Binder side chains against a RelE/ParE family toxin

The surface this binder covers is made of a strand and neighboring helices, where valines and leucines form a nonpolar patch bordered by charged side chains. It belongs to a type II toxin-antitoxin system RelE/ParE family toxin from Aeromonas.

Target sequence: MTLPVRVTATALTCLQDIEAFNAVHCGPEQAAVLVETLLTEAVAAISTNALLYRQCPATADYGLDVHERIDQKGYRVLYSVQPDAAYILLVLHQRQSIEDALYRHLILRQ

Starting design, a helical minibinder of 67 residues: DMEEKYGEHARRILRAVRKFLEEQGVSEKDIEKILREGKGSSVAIYLQIQNTVTPELAVAFFAYLRQ

Modelled complex:
Amino acid sequence: MTLPVRVTATALTCLQDIEAFNAVHCGPEQAAVLVETLLTEAVAAISTNALLYRQCPATADYGLDVHERIDQKGYRVLYSVQPDAAYILLVLHQRQSIEDALYRHLILRQ
Amino acid sequence: DMEEKYGEHARRILRAVRKFLEEQGVSEKDIEKILREGKGSSVAIYLQIQNTVTPELAVAFFAYLRQ
């Protein structure tokens, strides 16, 4: 059985930022496909085995139980596992400061 | 030309969303809400479908877009 996966409004903002950046480089259609594929693959992977991926080290330092999945293109998907669903909290490229993003989005209210 | 390409992409997405949601039996009120709040962005529409209907339908929408 698979776990439902929900996307948060903050994660949507992350995805839109990624889409906008890529649209400058490859146009709106290819950028949309990129983020759609990124999200589809993350949802499928997390729903199949949410506990397979490790706790994010940055969030462990703050006592938060947040897992991370890094895809083949270097996008980091941060999510928490709850009894009802896995919640995708942030989507970042590996080069982005995860600690700064976590501070702004996860410690402060969304 | 770039503005026209963005407009064409957004219009294509909006038509696909309406067709998909009508085929799934989603009420006209919910369809109008989803289209208004999603504004031609497929990921924003995904979130609106997830929150208005179900996350499973949002996943199905992305599968529909790729056919």
């Amino acid at each position: 059985m698979t776990l439902p996966v929900r996307v948060t409004a903050t994660a949507l903002t992350c995805l839109q930022d990624i889409e906008a950046f890529n649209a400058v480089h490859c146009g709106p259609e290819q950028a949309a496909v990129l983020v759609e594929t990124l999200l589809t693959e993350a949802v499928a992977a997390i729903s199949t085995n949410a506990l397979l991926y490790r706790q994010c080290p940055a969030t462990a330092d703050y006592g938060l139980d947040v897992h991370e999945r890094i895809d083949q293109k270097g996008y980091r998907v941060l999510y928490s596992v709850q009894p009802d669903a896995a919640y995708i909290l942030l989507v970042l490229h590996q080069r982005q400061s995860i600690e700064d993003a976590l501070y702004r989005h996860l410690i402060l209210r969304q | 030309d770039m503005e026209e390409k963005y407009g064409e992409h957004a219009r294509r997405i909006l038509r696909a969303v309406r067709k998909f949601l009508e085929e799934q039996g989603v009420s006209e009120k919910d369809i109008e809400k989803i289209l208004r709040e999603g504004k031609g962005s497929s990921v924003a529409i995904y979130l609106q479908i997830q929150n208005t209907v179900t996350p499973e339908l949002a996943v199905a929408f992305f599968a529909y877009l790729r056919q």

Every structure here is computed, and every effect reflects a calculated assessment of the interface rather than a measurement.

The binder's third helix lies against the target's strand and nonpolar patch. Its first helix reaches target Pro28 and Glu29, and its fourth meets target Glu36 and Leu39. Each mutant is made from, and compared with, the best design so far, called the baseline. Mutations are always in the binder.

1. Predicted binding for the Asn51 to Leu mutant is far weaker than for the baseline. Asn51, in the third helix, hydrogen bonds to target Arg6, which leucine's hydrocarbon side chain cannot do. That loss may be the cause, but the mutant cannot be placed reliably on the target.

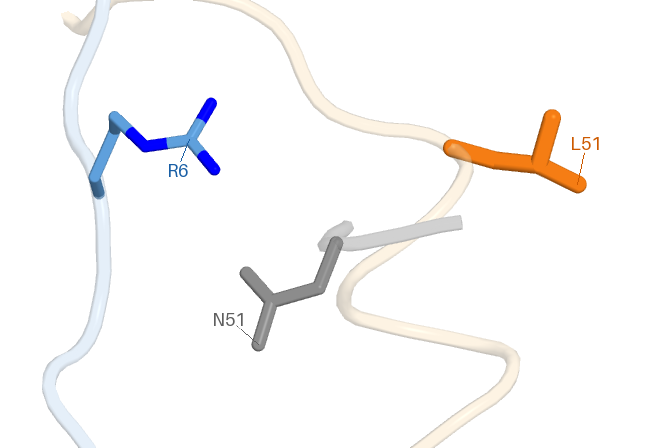
Asn51 to Leu overlaid on the earlier pose, with the old side chain gray, the new one orange and target Arg6 blue. Here and below, any dashes link polar atoms that lie close in one sampled model; a bond that most other predictions lack is treated as absent in the text.

2. Introduced into the baseline, Gln50 to Ile produces a large loss in predicted binding. From the third helix, Gln50 lies against target Arg6 and Val7 and hydrogen bonds to the Val7 backbone. Isoleucine has no amide to offer the strand, which may be why no dependable binding arrangement emerges.

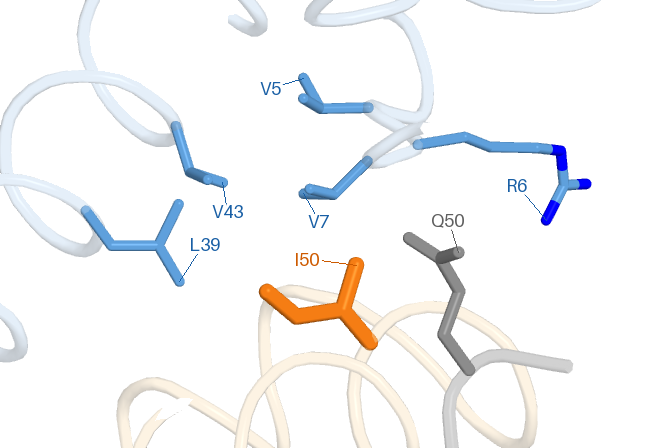
Gln50 to Ile, with target Val5, Arg6, Val7, Leu39 and Val43.

3. For Leu47 to Tyr, the prediction is better binding. This third-helix leucine touches target Val7 and Leu12; tyrosine keeps both and extends to Thr8 and Ala9. The larger ring probably helps by covering the stretch where the target's strand leads into a helix. Elsewhere, binder Pro55 gains contact with target Arg6, while binder Ala44 leaves target Leu12. Tyr47 joins the baseline.

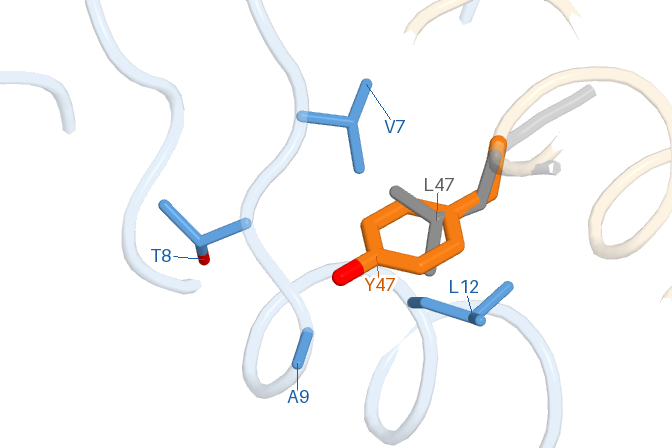
Leu47 to Tyr, with target Val7, Thr8, Ala9 and Leu12.

4. The binder bearing Tyr46 to Gln is expected to engage the target far less tightly than the baseline does. Tyr46, in the third helix, spans target Val7 and Leu39, whereas glutamine retains only Leu39. A flexible polar side chain seems a poor cover for this nonpolar patch, even though binder Val59 now meets target Val43.

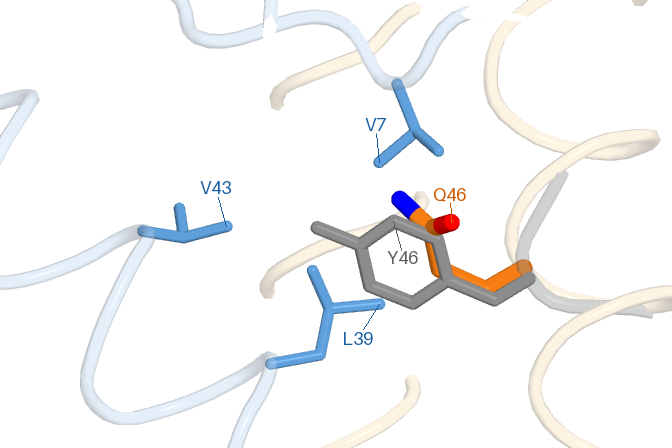
Tyr46 to Gln, with target Val7, Leu39 and Val43.

5. Modelled binding for the Tyr6 to Phe mutant is about level with the baseline. In the first helix, either ring rests against target Pro28, and phenylalanine also reaches Ala23. The hydroxyl appears dispensable, but removing it brings no clear gain, so Tyr6 stays.

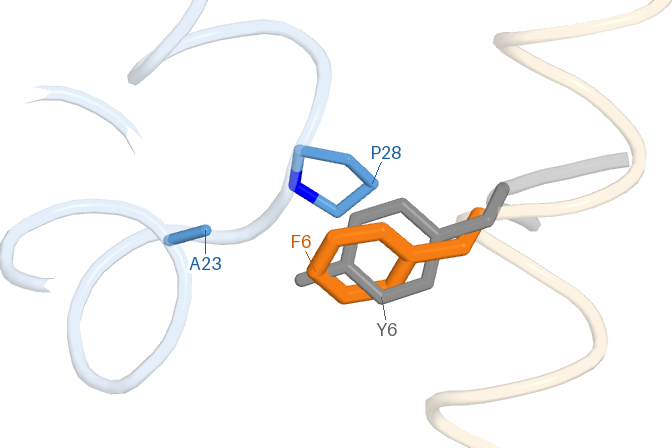
Tyr6 to Phe, with target Ala23 and Pro28.

6. Placed in the baseline, Tyr6 to Leu produces essentially no change in predicted binding. Leucine preserves the contact with target Pro28, suggesting that a smaller nonpolar side chain suffices in this baseline. The mutation is not kept.

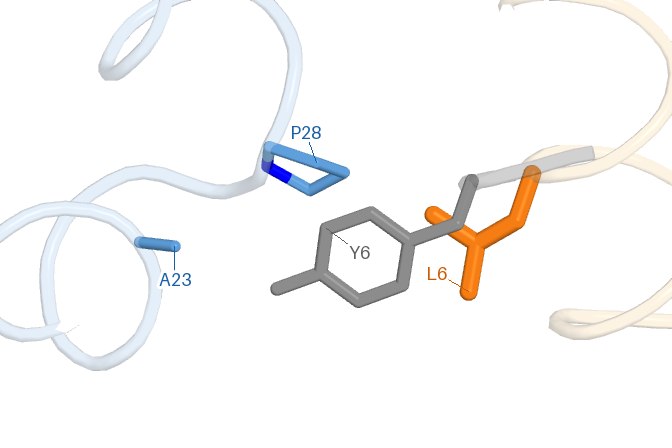
Tyr6 to Leu, with target Ala23 and Pro28.

7. For Met2 to Ile, the computed verdict is no real difference. Met2, early in the first helix, only grazes target Pro28, and isoleucine makes no lasting contact. There seems little to lose here, and the baseline stands.

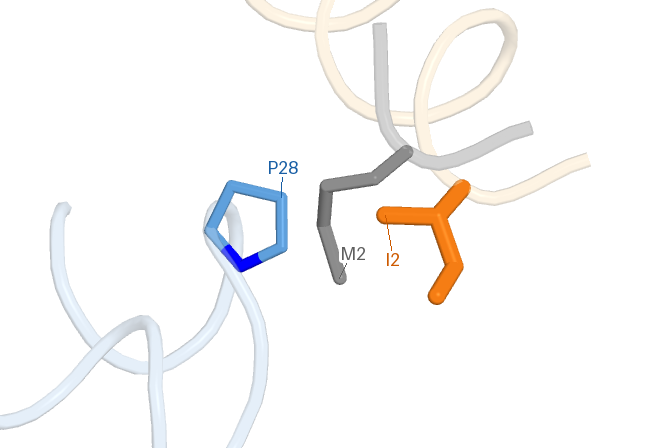
Met2 to Ile, with target Pro28.

8. With Glu56 to Phe, the binder is predicted to hold the target far less tightly than the baseline does. Glu56, in the fourth helix, merely brushes target Pro4, and the mutant's placement is uncertain, so the contacts do not explain the drop. Trading a charge for a bulky nonpolar ring might disturb the binder itself.

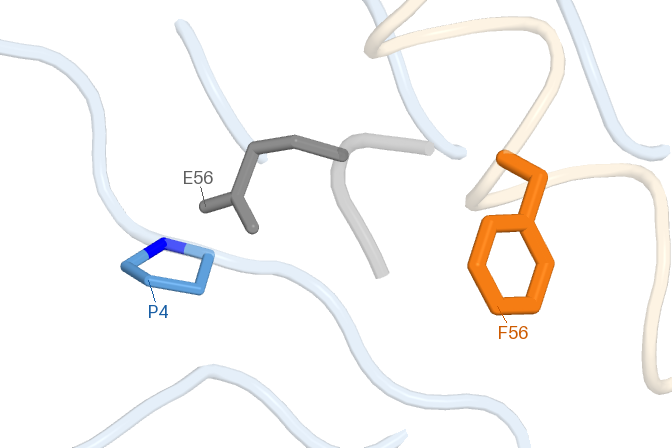
Glu56 to Phe overlaid on the earlier pose, with target Pro4.

9. Computed binding strength for the Leu14 to Ser mutant is higher than for the baseline. Neither residue at this first-helix position touches the target consistently, so the effect is presumably indirect, perhaps through how the binder's helices settle together. Ser14 is carried forward with Tyr47.

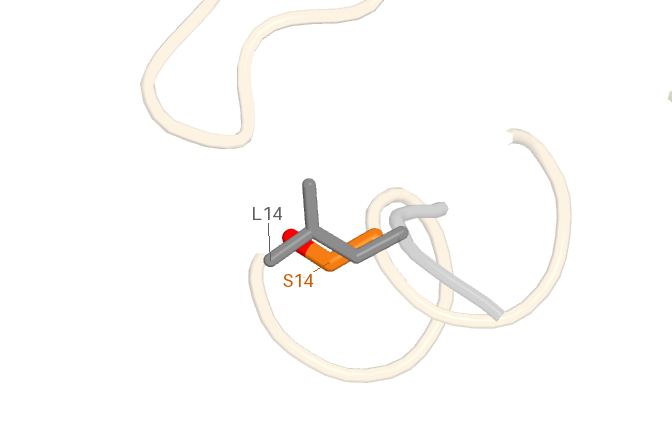
Leu14 to Ser, with no target residue near enough to be drawn.

10. Made in this baseline, Tyr46 to Phe leaves predicted binding about the same. Phenylalanine spans target Val7 and Leu39 just as tyrosine does. Taken with the glutamine mutant, this suggests that the ring matters more than the hydroxyl. Tyr46 stays.

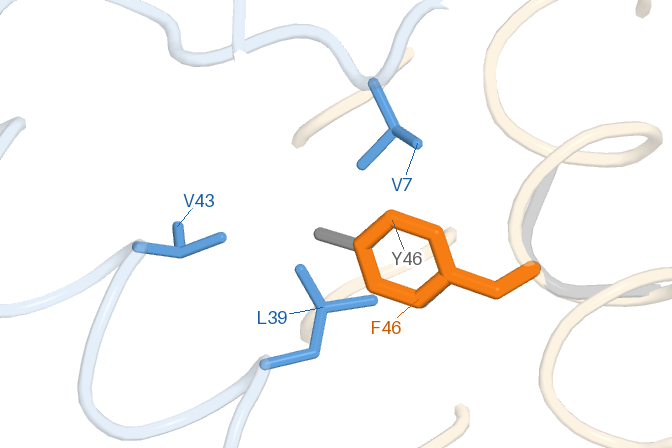
Tyr46 to Phe, with target Val7, Leu39 and Val43.

11. For Tyr47 to Ile, the prediction is much worse binding. Isoleucine retains target Val7 and Leu12 but gives up Thr8 and Ala9. New contacts from binder Val43 to target Leu15 and from binder Ala44 to target Leu12 do not compensate. Like the original leucine, isoleucine apparently lacks the ring's reach.

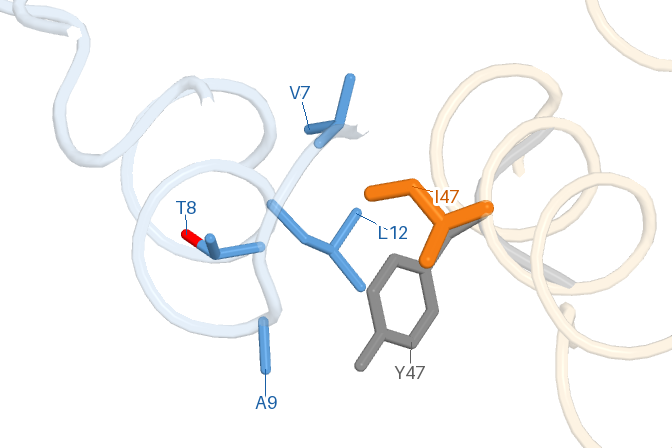
Tyr47 to Ile, with target Val7, Thr8, Ala9 and Leu12.

12. The binder bearing Tyr6 to Leu, now alongside Ser14 and Tyr47, is modelled as engaging the target less tightly than the baseline does. Tyr6 here touches target Ala23 as well as Pro28, while leucine reaches only Pro28. A hydrogen bond from binder Arg66 to target Thr37 also disappears. A previously neutral mutation has become costly, possibly because the ring now does more.

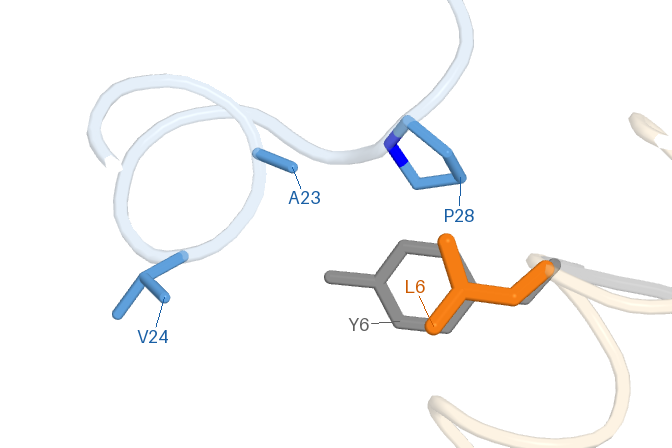
Tyr6 to Leu, with target Ala23, Val24 and Pro28.

13. Predicted binding for the Phe62 to His mutant is weaker than for the baseline. From the fourth helix, Phe62 lies against target Glu36 and Leu39. Histidine keeps only Glu36, and binder Pro55 parts from target Arg6. The more polar ring is probably a poorer partner for the target's leucine.

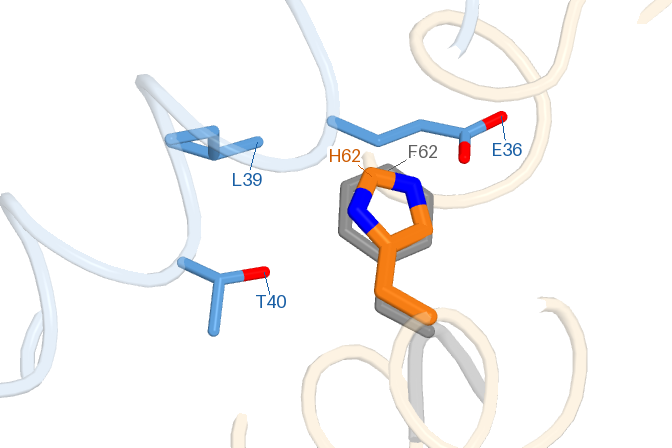
Phe62 to His, with target Glu36, Leu39 and Thr40.

14. Introduced into the baseline, Leu65 to Phe produces a large loss in computed binding. Leu65, in the fourth helix, scarcely reaches target Glu36. Phenylalanine makes fuller contact there, but binder Tyr6 loses target Ala23 and binder His9 loses target Pro28. The added bulk may ease the first helix away from the target.

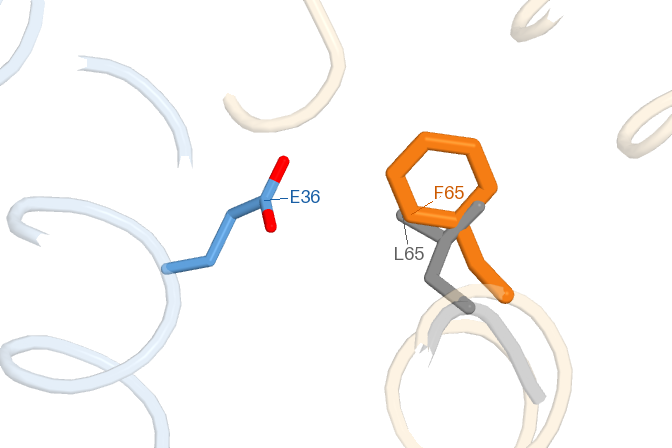
Leu65 to Phe, with target Glu36.

15. For Gln50 to Tyr, the computed verdict is far worse binding. The mutant has no trustworthy docked position, so its contacts are unknown. With both isoleucine and tyrosine faring badly, glutamine's fit along target Arg6 and its hydrogen bond to the Val7 backbone look hard to replace.

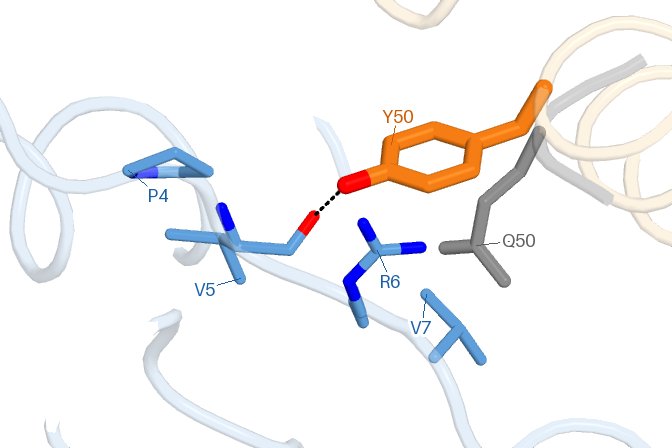
Gln50 to Tyr, with target Pro4, Val5, Arg6 and Val7.

16. With Leu65 to Tyr, the binder is expected to engage the target less tightly than the baseline does. As with phenylalanine, closer contact with target Glu36 comes with binder Tyr6 and His9 losing target Ala23 and Pro28, respectively. The penalty is smaller, but the repeated pattern suggests that a ring is too bulky here.

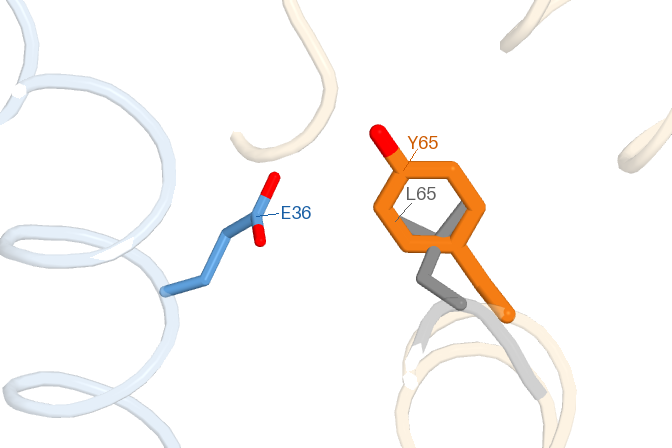
Leu65 to Tyr, with target Glu36.

17. Modelled binding for the Phe62 to Val mutant is roughly level with the baseline. The binder shifts, and valine meets target Thr40 and Val43 instead of Glu36 and Leu39. Binder His9 gains a hydrogen bond to target Glu36, and binder Val43 picks up target Leu15 and Leu39. Meanwhile, binder Tyr6, His9 and Tyr47 lose target Ala23, Pro28 and Thr8, respectively. Gains and losses appear to cancel, and Phe62 stays.

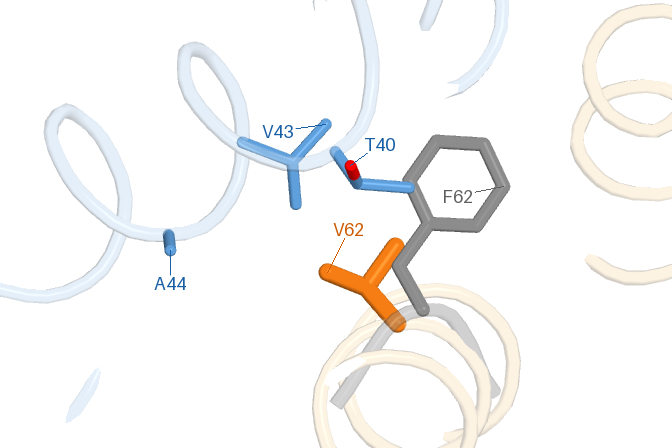
Phe62 to Val, with the old binder overlaid on the new pose beside target Thr40, Val43 and Ala44.

18. Placed in the baseline, Val17 to Ala produces a gain in predicted binding. Neither side chain at this first-helix position has a persistent target contact, and binder Arg66 loses its hydrogen bond to target Thr37, so the contacts do not explain the gain. Alanine favors helices more than valine does and may steady the fold. Ala17 joins the baseline.

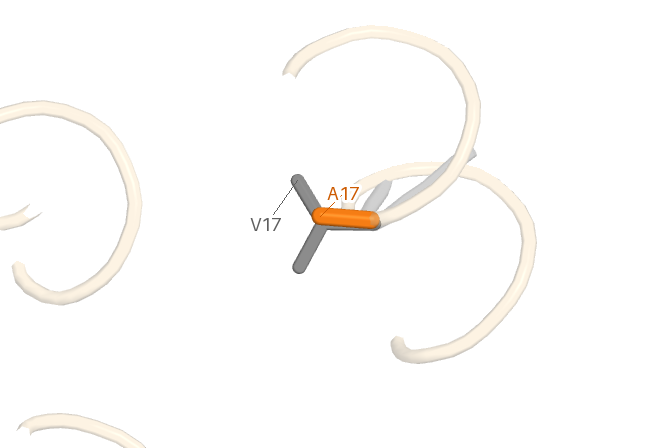
Val17 to Ala, with no target residue near enough to be drawn.

19. For Phe62 to Leu, the prediction is no appreciable difference. Leucine keeps the contacts with target Glu36 and Leu39, implying that nonpolar surface matters more here than aromaticity. The baseline is unchanged.

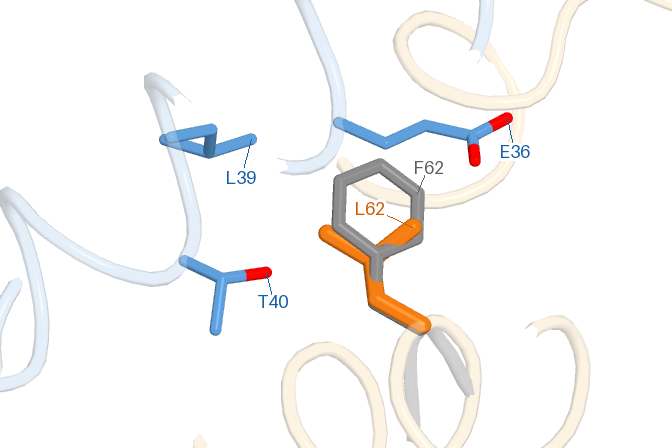
Phe62 to Leu, with target Glu36, Leu39 and Thr40.

The best design of the series combines Leu47 to Tyr, Leu14 to Ser and Val17 to Ala. Its interface is modelled with confidence, and its predicted binding is far better than that of the starting design.

Final sequence: DMEEKYGEHARRISRAARKFLEEQGVSEKDIEKILREGKGSSVAIYYQIQNTVTPELAVAFFAYLRQ

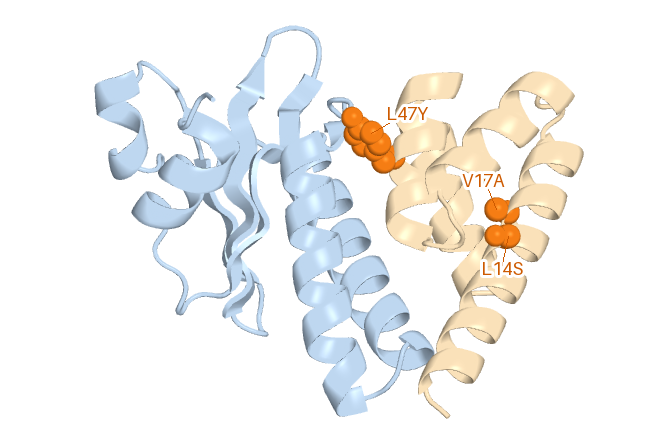
The final complex, with the target pale blue, the binder pale orange and the side chains that differ from the start as orange spheres.

Against this target, the predictions favor an interface centered on the binder's third helix. They prefer an aromatic ring at position 46 across target Val7 and Leu39, tyrosine at 47 covering target Val7, Thr8, Ala9 and Leu12, and glutamine at 50 hydrogen bonding to the strand's backbone. Alongside these, binder Ser42 hydrogen bonds to target Glu36 and binder Val43 touches target Leu12 and Val35, though neither is varied here.

On the flanks, the predictions favor a ring at binder position 6 against target Ala23 and Pro28, and a nonpolar residue at 62, where phenylalanine and leucine serve alike and valine is tolerated with a shift. Binder His9 and Arg12 add a hydrogen bond and a salt bridge to target Glu29, of untested value. Away from the interface, the smaller serine at 14 and alanine at 17 are preferred.

The changes predicted to weaken binding, and so to be avoided, are glutamine at 46, leucine or isoleucine at 47, isoleucine or tyrosine at 50, leucine at 51, phenylalanine at 56, histidine at 62, aromatic bulk at 65, and leucine at 6 once the ring there reaches target Ala23.